# Shaping a helix against an MmcQ/YjbR family protein

A protein surface that mixes greasy and charged side chains poses a double problem. A binder must cover the nonpolar groups closely enough to exclude water, without leaving charged groups buried and unpaired. The target here, an MmcQ/YjbR family DNA-binding protein from Chitinophagaceae, presented such a surface across its strands and loops.

Target sequence: MKFHLPYRFLLKELYPVRPVIRKMLGGYALLVDKKVFLLLREAPTNPEFNGVFIAVLPEFYDEMKIEIHNSRMEFDLDGSKNSWIFISEDLPDFKEKVIKACTLIKNNDKRIGKI

Starting minibinder, 86 residues: SKEERAELLAELVFVRFDLKLARRELGEVKEAYNKNGTITEAEFKRIRERYEKRIAKLEKRIEELKRLIEELEEEEEEEEEEEEED

Predicted structure:
């Protein structure tokens, strides 16, 4: 049996935090303490939207986006409230940004995660 | 449960993803048909109908997920209020 979890380096970066991994249609959800922290998408269709989504509380979206991306680039994929920060796999610093998000999760940052 | 709600929220994000992408792809097909004429009108109508059916299914699922999430949130609020009263 093979898990083809995309971006597996992320698991090392989250250690000692151990997420529960749920395979969904279209990707994977990573949960800690029954909260969703990360969504992973690697699909053959529309590859420009492949990458990592970080769950954030809406009131912290703008500051978290700046902290993670170091920019004010706007991206609103789901057309709703600002609840997910997207890190595209096509970014030249994709891995660095994902590691930063993982560090925030390991530090129990209260601004991220959804119940 | 909280796990149940988390899974519904994750599904909602992926379904919204699929909806946004389906709408974008349909728009691209419409543009290509209007500019190029490389497909027949009959072929275009069949492609459009397939996309419209998929979009309708995704929209329906989104509304269903919203209701389920609201129901779970209401249950959790009632449980929290009961614990505080005790």
């Amino acid at each position: 049996m093979k898990f083809h979890l995309p971006y597996r380096f992320l698991l090392k970066e989250l250690y000692p935090v151990r997420p529960v991994i749920r395979k969904m249609l279209g990707g994977y959800a990573l949960l800690v303490d029954k909260k969703v922290f990360l969504l992973l998408r690697e699909a053959p269709t529309n590859p420009e939207f492949n990458g990592v989504f970080i769950a954030v509380l809406p009131e912290f979206y703008d500051e978290m986006k700046i902290e993670i991306h170091n920019s004010r680039m706007e991206f609103d994929l789901d057309g709703s409230k600002n609840s997910w920060i997207f890190i595209s796999e096509d970014l030249p610093d994709f891995k660095e940004k994902v590691i930063k998000a993982c560090t925030l999760i390991k530090n129990n940052d209260k601004r991220i995660g959804k119940i | 449960s909280k796990e149940e709600r988390a899974e519904l929220l994750a599904e909602l994000v992926f379904v919204r993803f699929d909806l946004k992408l389906a709408r974008r792809e349909l728009g691209e097909v419409k543009e290509a048909y209007n500019k190029n004429g490389t497909i027949t009108e009959a072929e275009f109508k069949r492609i459009r109908e397939r996309y419209e059916k998929r979009i309708a299914k995704l929209e329906k699922r989104i509304e269903e997920l919203k209701r389920l999430i609201e129901e779970l949130e209401e249950e959790e609020e009632e449980e929290e209020e009961e614990e505080e009263e005790d």

All structures and outcomes described here were computed rather than measured, with each design judged at its predicted interface.

The binder met the target through its first helix. Near the start of that helix, E7 formed a salt bridge with target R22. In the middle, V13, F14 and F17 lay against largely nonpolar target residues, and farther along, L21, R24 and E25 met the target loop bearing N46, E48 and F49. Each candidate was made from the best design so far, called the parent sequence, and compared with it. Swaps always refer to binder residues and were carried forward only where stated.

## R5Q

The R5Q variant's predicted affinity for the target was maintained. Arginine had rested against the target's terminal I115 and hydrogen-bonded to its backbone. The shorter, neutral glutamine made no lasting contact, while binder F14 picked up target Y28. The arginine's hydrogen bond therefore appeared dispensable.

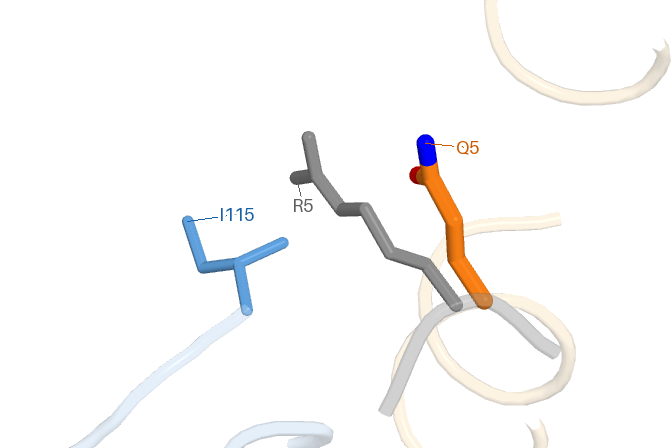
R5Q near target I115, with the old side chain in gray, the new one in orange and target residues in blue. Here and below, any dashes link polar atoms that lie close in one sampled model; some don't hold up in repeat predictions, and the text doesn't count them.

## E3L

Under E3L, the modelled interface became neither stronger nor weaker. Glutamate had lain against target K34, whereas leucine only grazed target R22, L31 and K34. A nonpolar side chain pays off mainly when buried, and this one probably stayed too exposed.

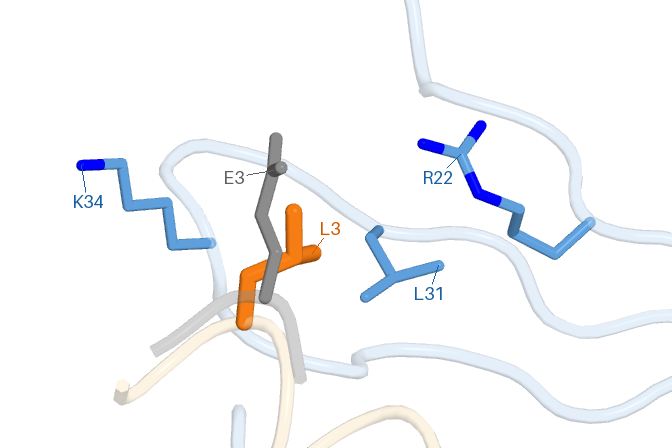
E3L beside target R22, L31 and K34.

## F14V and F17Q

Together, F14V and F17Q were predicted to hinder binding. F14 had covered target M24, G26, G27 and L39, and F17 had met target R41, F49, F53 and L77. With a small valine and a polar glutamine in their places, no reliable bound arrangement emerged. Removing both rings plausibly stripped away too much nonpolar surface, though neither swap could be blamed individually.

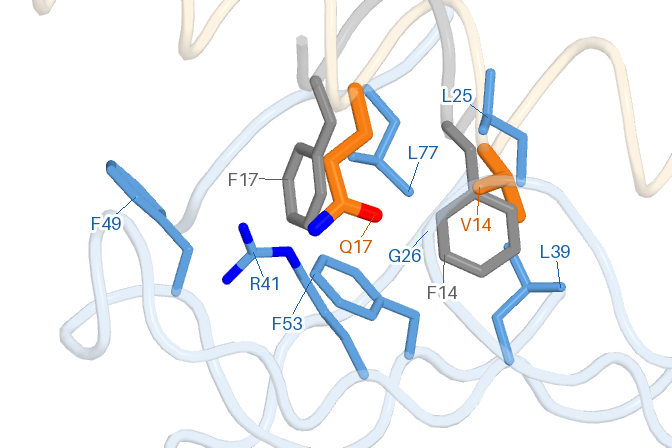
F14V and F17Q among target L25, G26, L39, R41, F49, F53 and L77.

## K20L

With K20L, predicted binding held steady. Lysine had only brushed target L77. Leucine settled against target F75, and binder F14 reached target Y28. Leucine suits an aromatic neighbor, but the added contact brought no evident benefit.

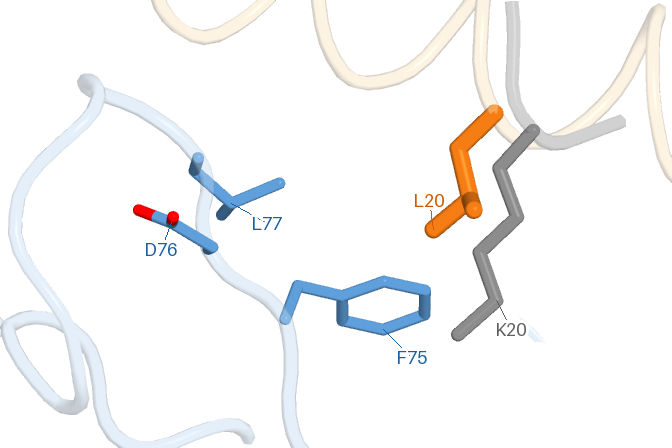
K20L beside target F75, D76 and L77.

## F17L

For F17L, computed binding to the target was higher. Leucine kept the ring's contacts with target R41, F49 and L77 but exchanged F53 for F75, which binder K20 now also touched. A smaller, still hydrophobic side chain may have fitted more easily among the target's rings. This candidate became the parent sequence.

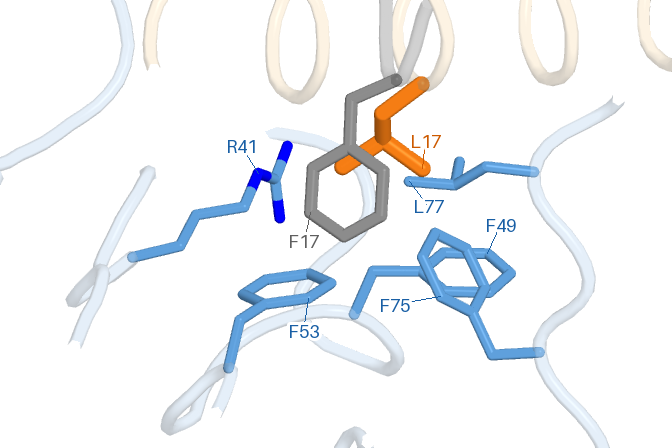
F17L among target R41, F49, F53, F75 and L77.

## E7L

E7L was predicted to leave binding unchanged. Leucine gave up the salt bridge to target R22 but stayed against that residue and added target L31. In this parent sequence, the nonpolar contact may have offset the lost charge pair.

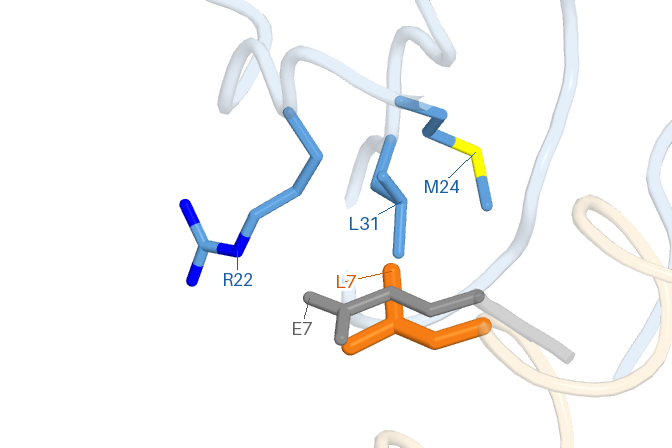
E7L beside target R22, M24 and L31.

## L21I

The L21I variant's predicted affinity increased greatly. Isoleucine touched the same target residues as leucine, N46 and F49, so its own contacts did not explain the gain. Elsewhere, binder V13 reached target F53 and binder K20 reached target F49. Isoleucine branches closer to the backbone, and that shape may have seated the helix better. The candidate became the parent sequence, carrying F17L and L21I.

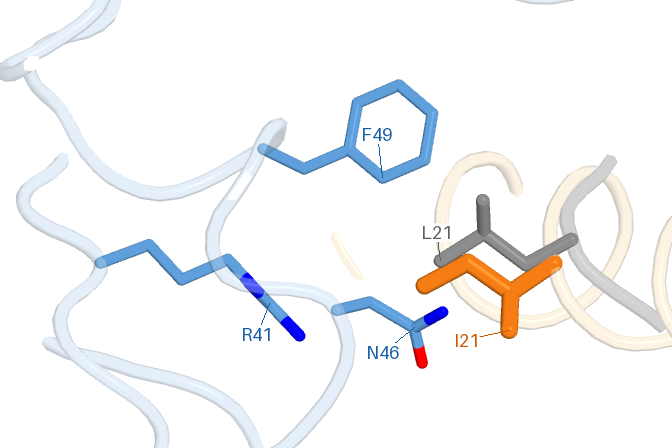
L21I beside target R41, N46 and F49.

## L9T and R16K

Under L9T and R16K, the modelled interface became stronger. L9 had only skimmed target W84, K114 and I115, whereas threonine lay against K114 and hydrogen-bonded to the backbone of I115. R16 had touched target L77, D78 and G79, with a hydrogen bond to the D78 backbone. Lysine stayed against L77 and D78 and formed a salt bridge with the latter.

Binder A6 also gained target I115 and F14 gained target Y28, while V13 lost target F53 and L17 lost target R41. Either new polar link could have helped, and their effects could not be separated. Both swaps joined the parent sequence.

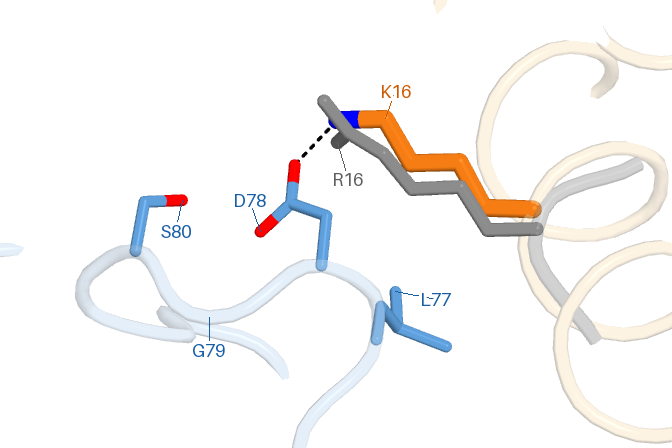
R16K beside target L77, D78, G79 and S80.

## I21K and R24Y

The pair I21K and R24Y was predicted to hinder binding severely. Lysine kept target N46 but lost the isoleucine's contact with F49. Tyrosine found no stable partner, giving up the arginine's salt bridge with target E48 and its contact with F49. Binder T9 also lost its hydrogen bond to target I115. Uncovering F49 from both positions was a plausible cause.

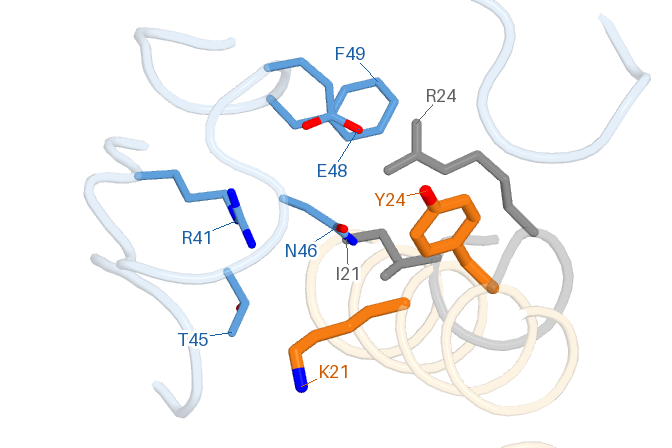
I21K and R24Y near target R41, T45, N46, E48 and F49.

## E3I and A10Y

With E3I and A10Y, predicted binding deteriorated sharply. E3 had paired with target R22 and touched K34, while A10 had sat against target M24. The candidate could not be placed on the target with confidence. Since position 3 had earlier tolerated leucine, crowding by the bulky tyrosine seemed the likelier cause, although it was not tested alone.

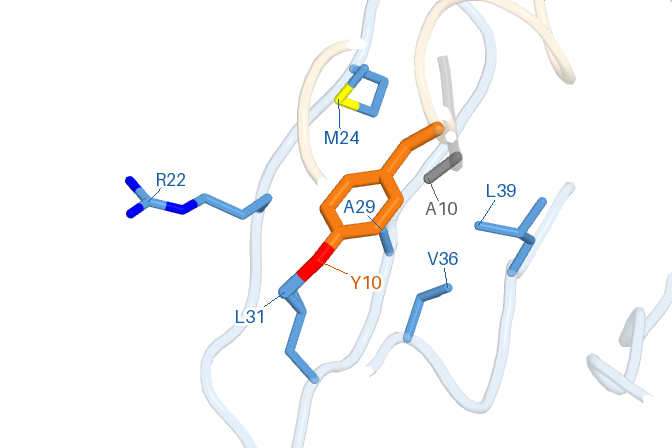
A10Y among target R22, M24, A29, L31, V36 and L39.

## E7M

For E7M, computed binding was lower. Methionine touched target R22, M24 and A29 but could not keep the salt bridge with R22. Although binder E3 gained target L31, K2 and A6 lost target I115, and the T9 hydrogen bond to it disappeared. The new nonpolar contacts apparently did not repay these losses.

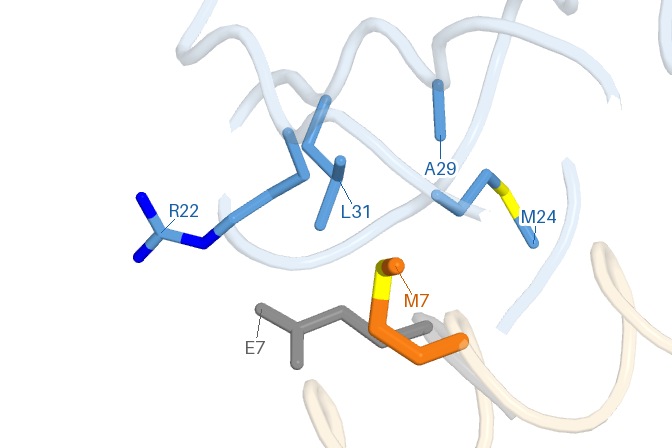
E7M beside target R22, M24, A29 and L31.

## R5I and L17M

R5I with L17M was predicted to weaken binding greatly. Isoleucine touched target I115, as arginine had. Methionine kept target F75 but left F49 for R41 and F53. Given the earlier tolerance of R5Q, the shift at position 17 was the more suspect, though the pairing left this unproven.

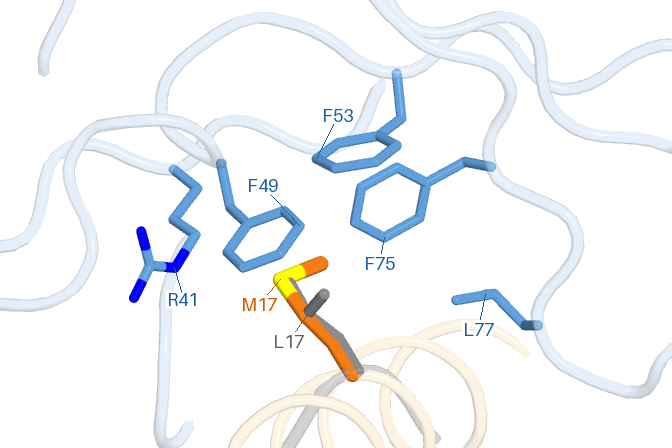
L17M among target R41, F49, F53, F75 and L77.

## R5W and A10D

The predicted affinity of the R5W and A10D variant decreased steeply. R5 had rested on target I115 and A10 on target M24, but this candidate had no dependable binding position. Aspartate may have forced a charge into a tight, greasy spot, and the bulk of tryptophan could also have interfered.

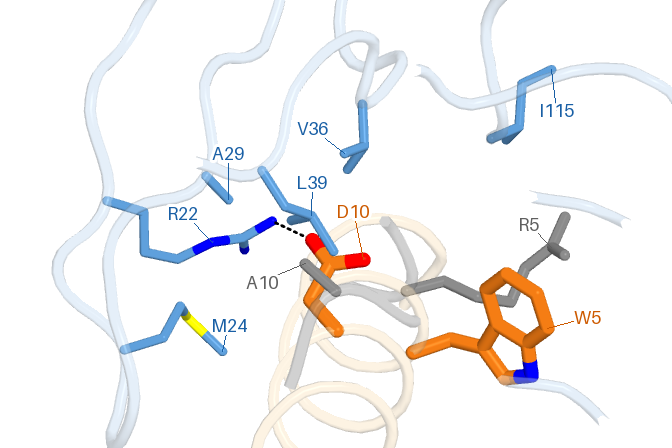
A10D and R5W with target R22, M24, A29, V36, L39 and I115.

## V13A and R24H

Under V13A and R24H, the modelled interface was about as strong as before. Alanine kept target W84 but lost the valine's contacts with L39 and L77. Histidine only grazed target E48, giving up the salt bridge and the contact with F49. Binder A6 also lost target V36. The contacts did not explain this tolerance, which suggested that neither V13 nor R24 was essential.

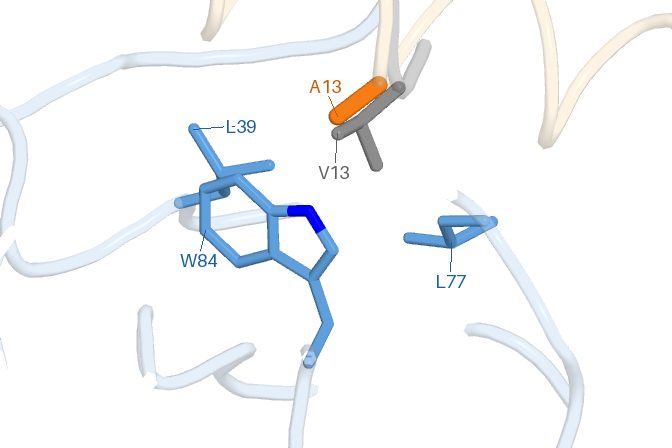
V13A beside target L39, L77 and W84.

## G27A

For this binder, G27A was neutral in the binding prediction. Neither glycine nor alanine at binder position 27 made lasting contact with the target. Alanine generally stabilizes helices, but no benefit showed at the interface.

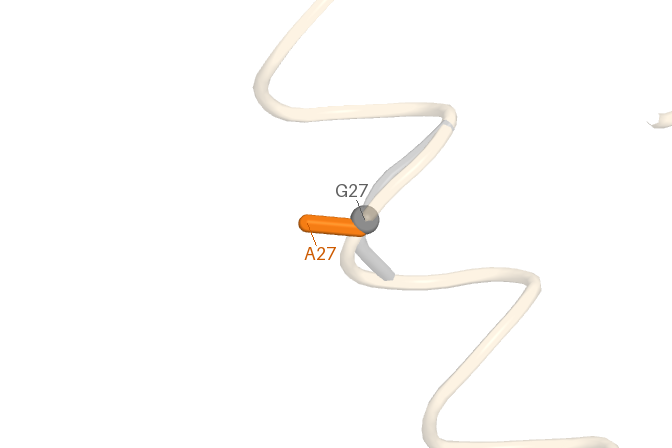
G27A in the binder, with no target residue close enough to be drawn.

## E3M

With E3M, predicted binding held level. Methionine kept the contact with target K34 but lost the salt bridge to R22, and binder A6 lost target V36. As with leucine, glutamate proved replaceable in the model, perhaps because binder E7 could still pair with R22.

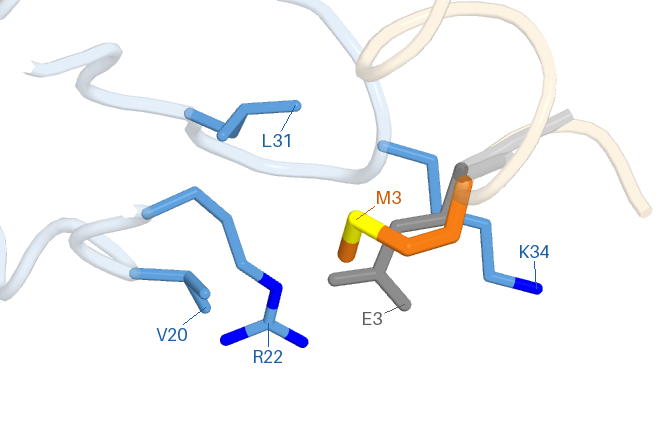
E3M beside target V20, R22, L31 and K34.

## E7Q

For E7Q, computed binding was steady. Glutamine stayed against target R22 and replaced the salt bridge with a hydrogen bond. A neutral partner of similar shape seemed sufficient for this arginine.

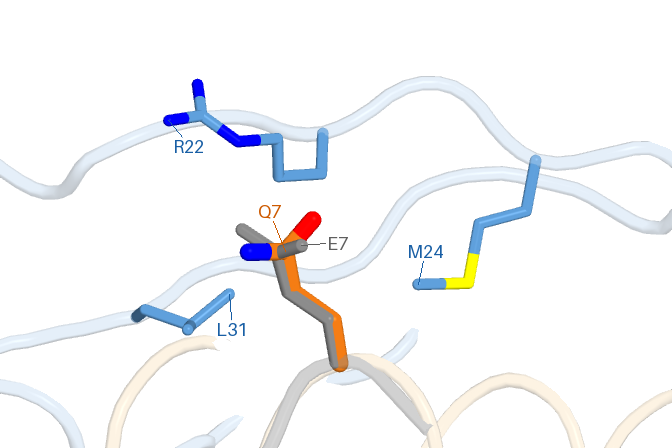
E7Q beside target R22, M24 and L31.

## L17Q and R24S

L17Q with R24S was predicted to weaken binding. Glutamine touched target F49 and F53 and hydrogen-bonded to the F49 backbone, but lost F75. Serine kept neither of the arginine's partners, target E48 and F49. Binder V13 gained target F53, while T9 lost its hydrogen bond. Because R24 had been replaceable alongside V13A, a polar amide among aromatic rings was the likelier liability, though it was not isolated.

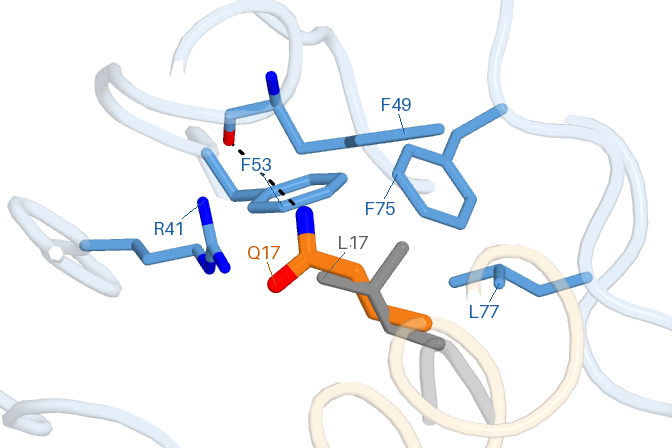
L17Q among target R41, F49, F53, F75 and L77.

## E7L in a later parent sequence

This time, the E7L variant's predicted affinity decreased. Leucine again traded the salt bridge with target R22 for contact with L31. Binder A10 gained target L39 and L17 gained target R41, but F14 lost target Y28, and the hydrogen bonds from T9 to target I115 and from E25 to target N46 vanished. The swap may have disturbed a fit that its earlier parent sequence lacked, showing how an outcome can depend on the surrounding residues.

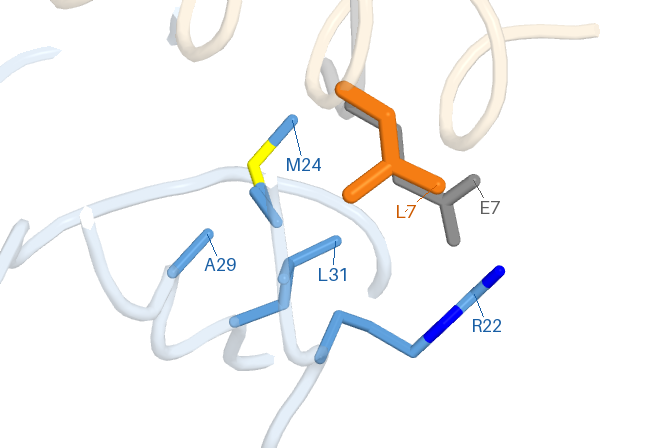
E7L beside target R22, M24, A29 and L31.

## The resulting design

The best design carried L9T, R16K, F17L and L21I. Its interface was confidently modelled, and it was predicted to bind far better than the starting minibinder.

Final sequence: SKEERAELTAELVFVKLDLKIARRELGEVKEAYNKNGTITEAEFKRIRERYEKRIAKLEKRIEELKRLIEELEEEEEEEEEEEEED

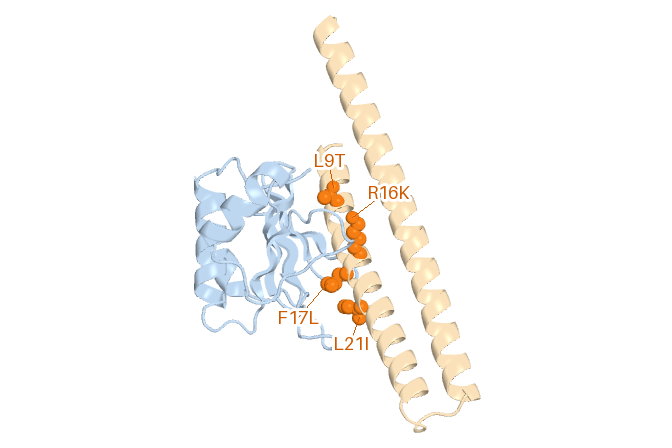
The whole final complex, with the target in pale blue, the binder in pale orange and side chains that differ from the start as orange spheres.

## What this target wants from a binder

The predictions favored closely fitting nonpolar side chains around target F49 and F75, with leucine at binder position 17 and isoleucine at 21. Candidates with glutamine or methionine at 17, or lysine at 21, fared worse, although each carried a second swap. F14 provided broad cover from target M24 to Y28 and over L39, and the results were consistent with keeping a small alanine at 10, against target M24.

Around this core, the predictions favored threonine at 9 together with lysine at 16, which bonded to the target's I115 backbone and D78, respectively. Once the other swaps were in place, position 7 did best with glutamate or glutamine facing target R22. Binder positions 3, 5, 13, 20, 24 and 27 each tolerated some change.

The features to avoid, on these predictions, were bulk or charge at 10, polar residues at 17 and 21, removal of both the 14 and 17 rings, and greasy replacements at 7. Extra hydrophobic contact alone brought no predicted gain at 7 or 20, whereas a change of shape at 21 brought a large one.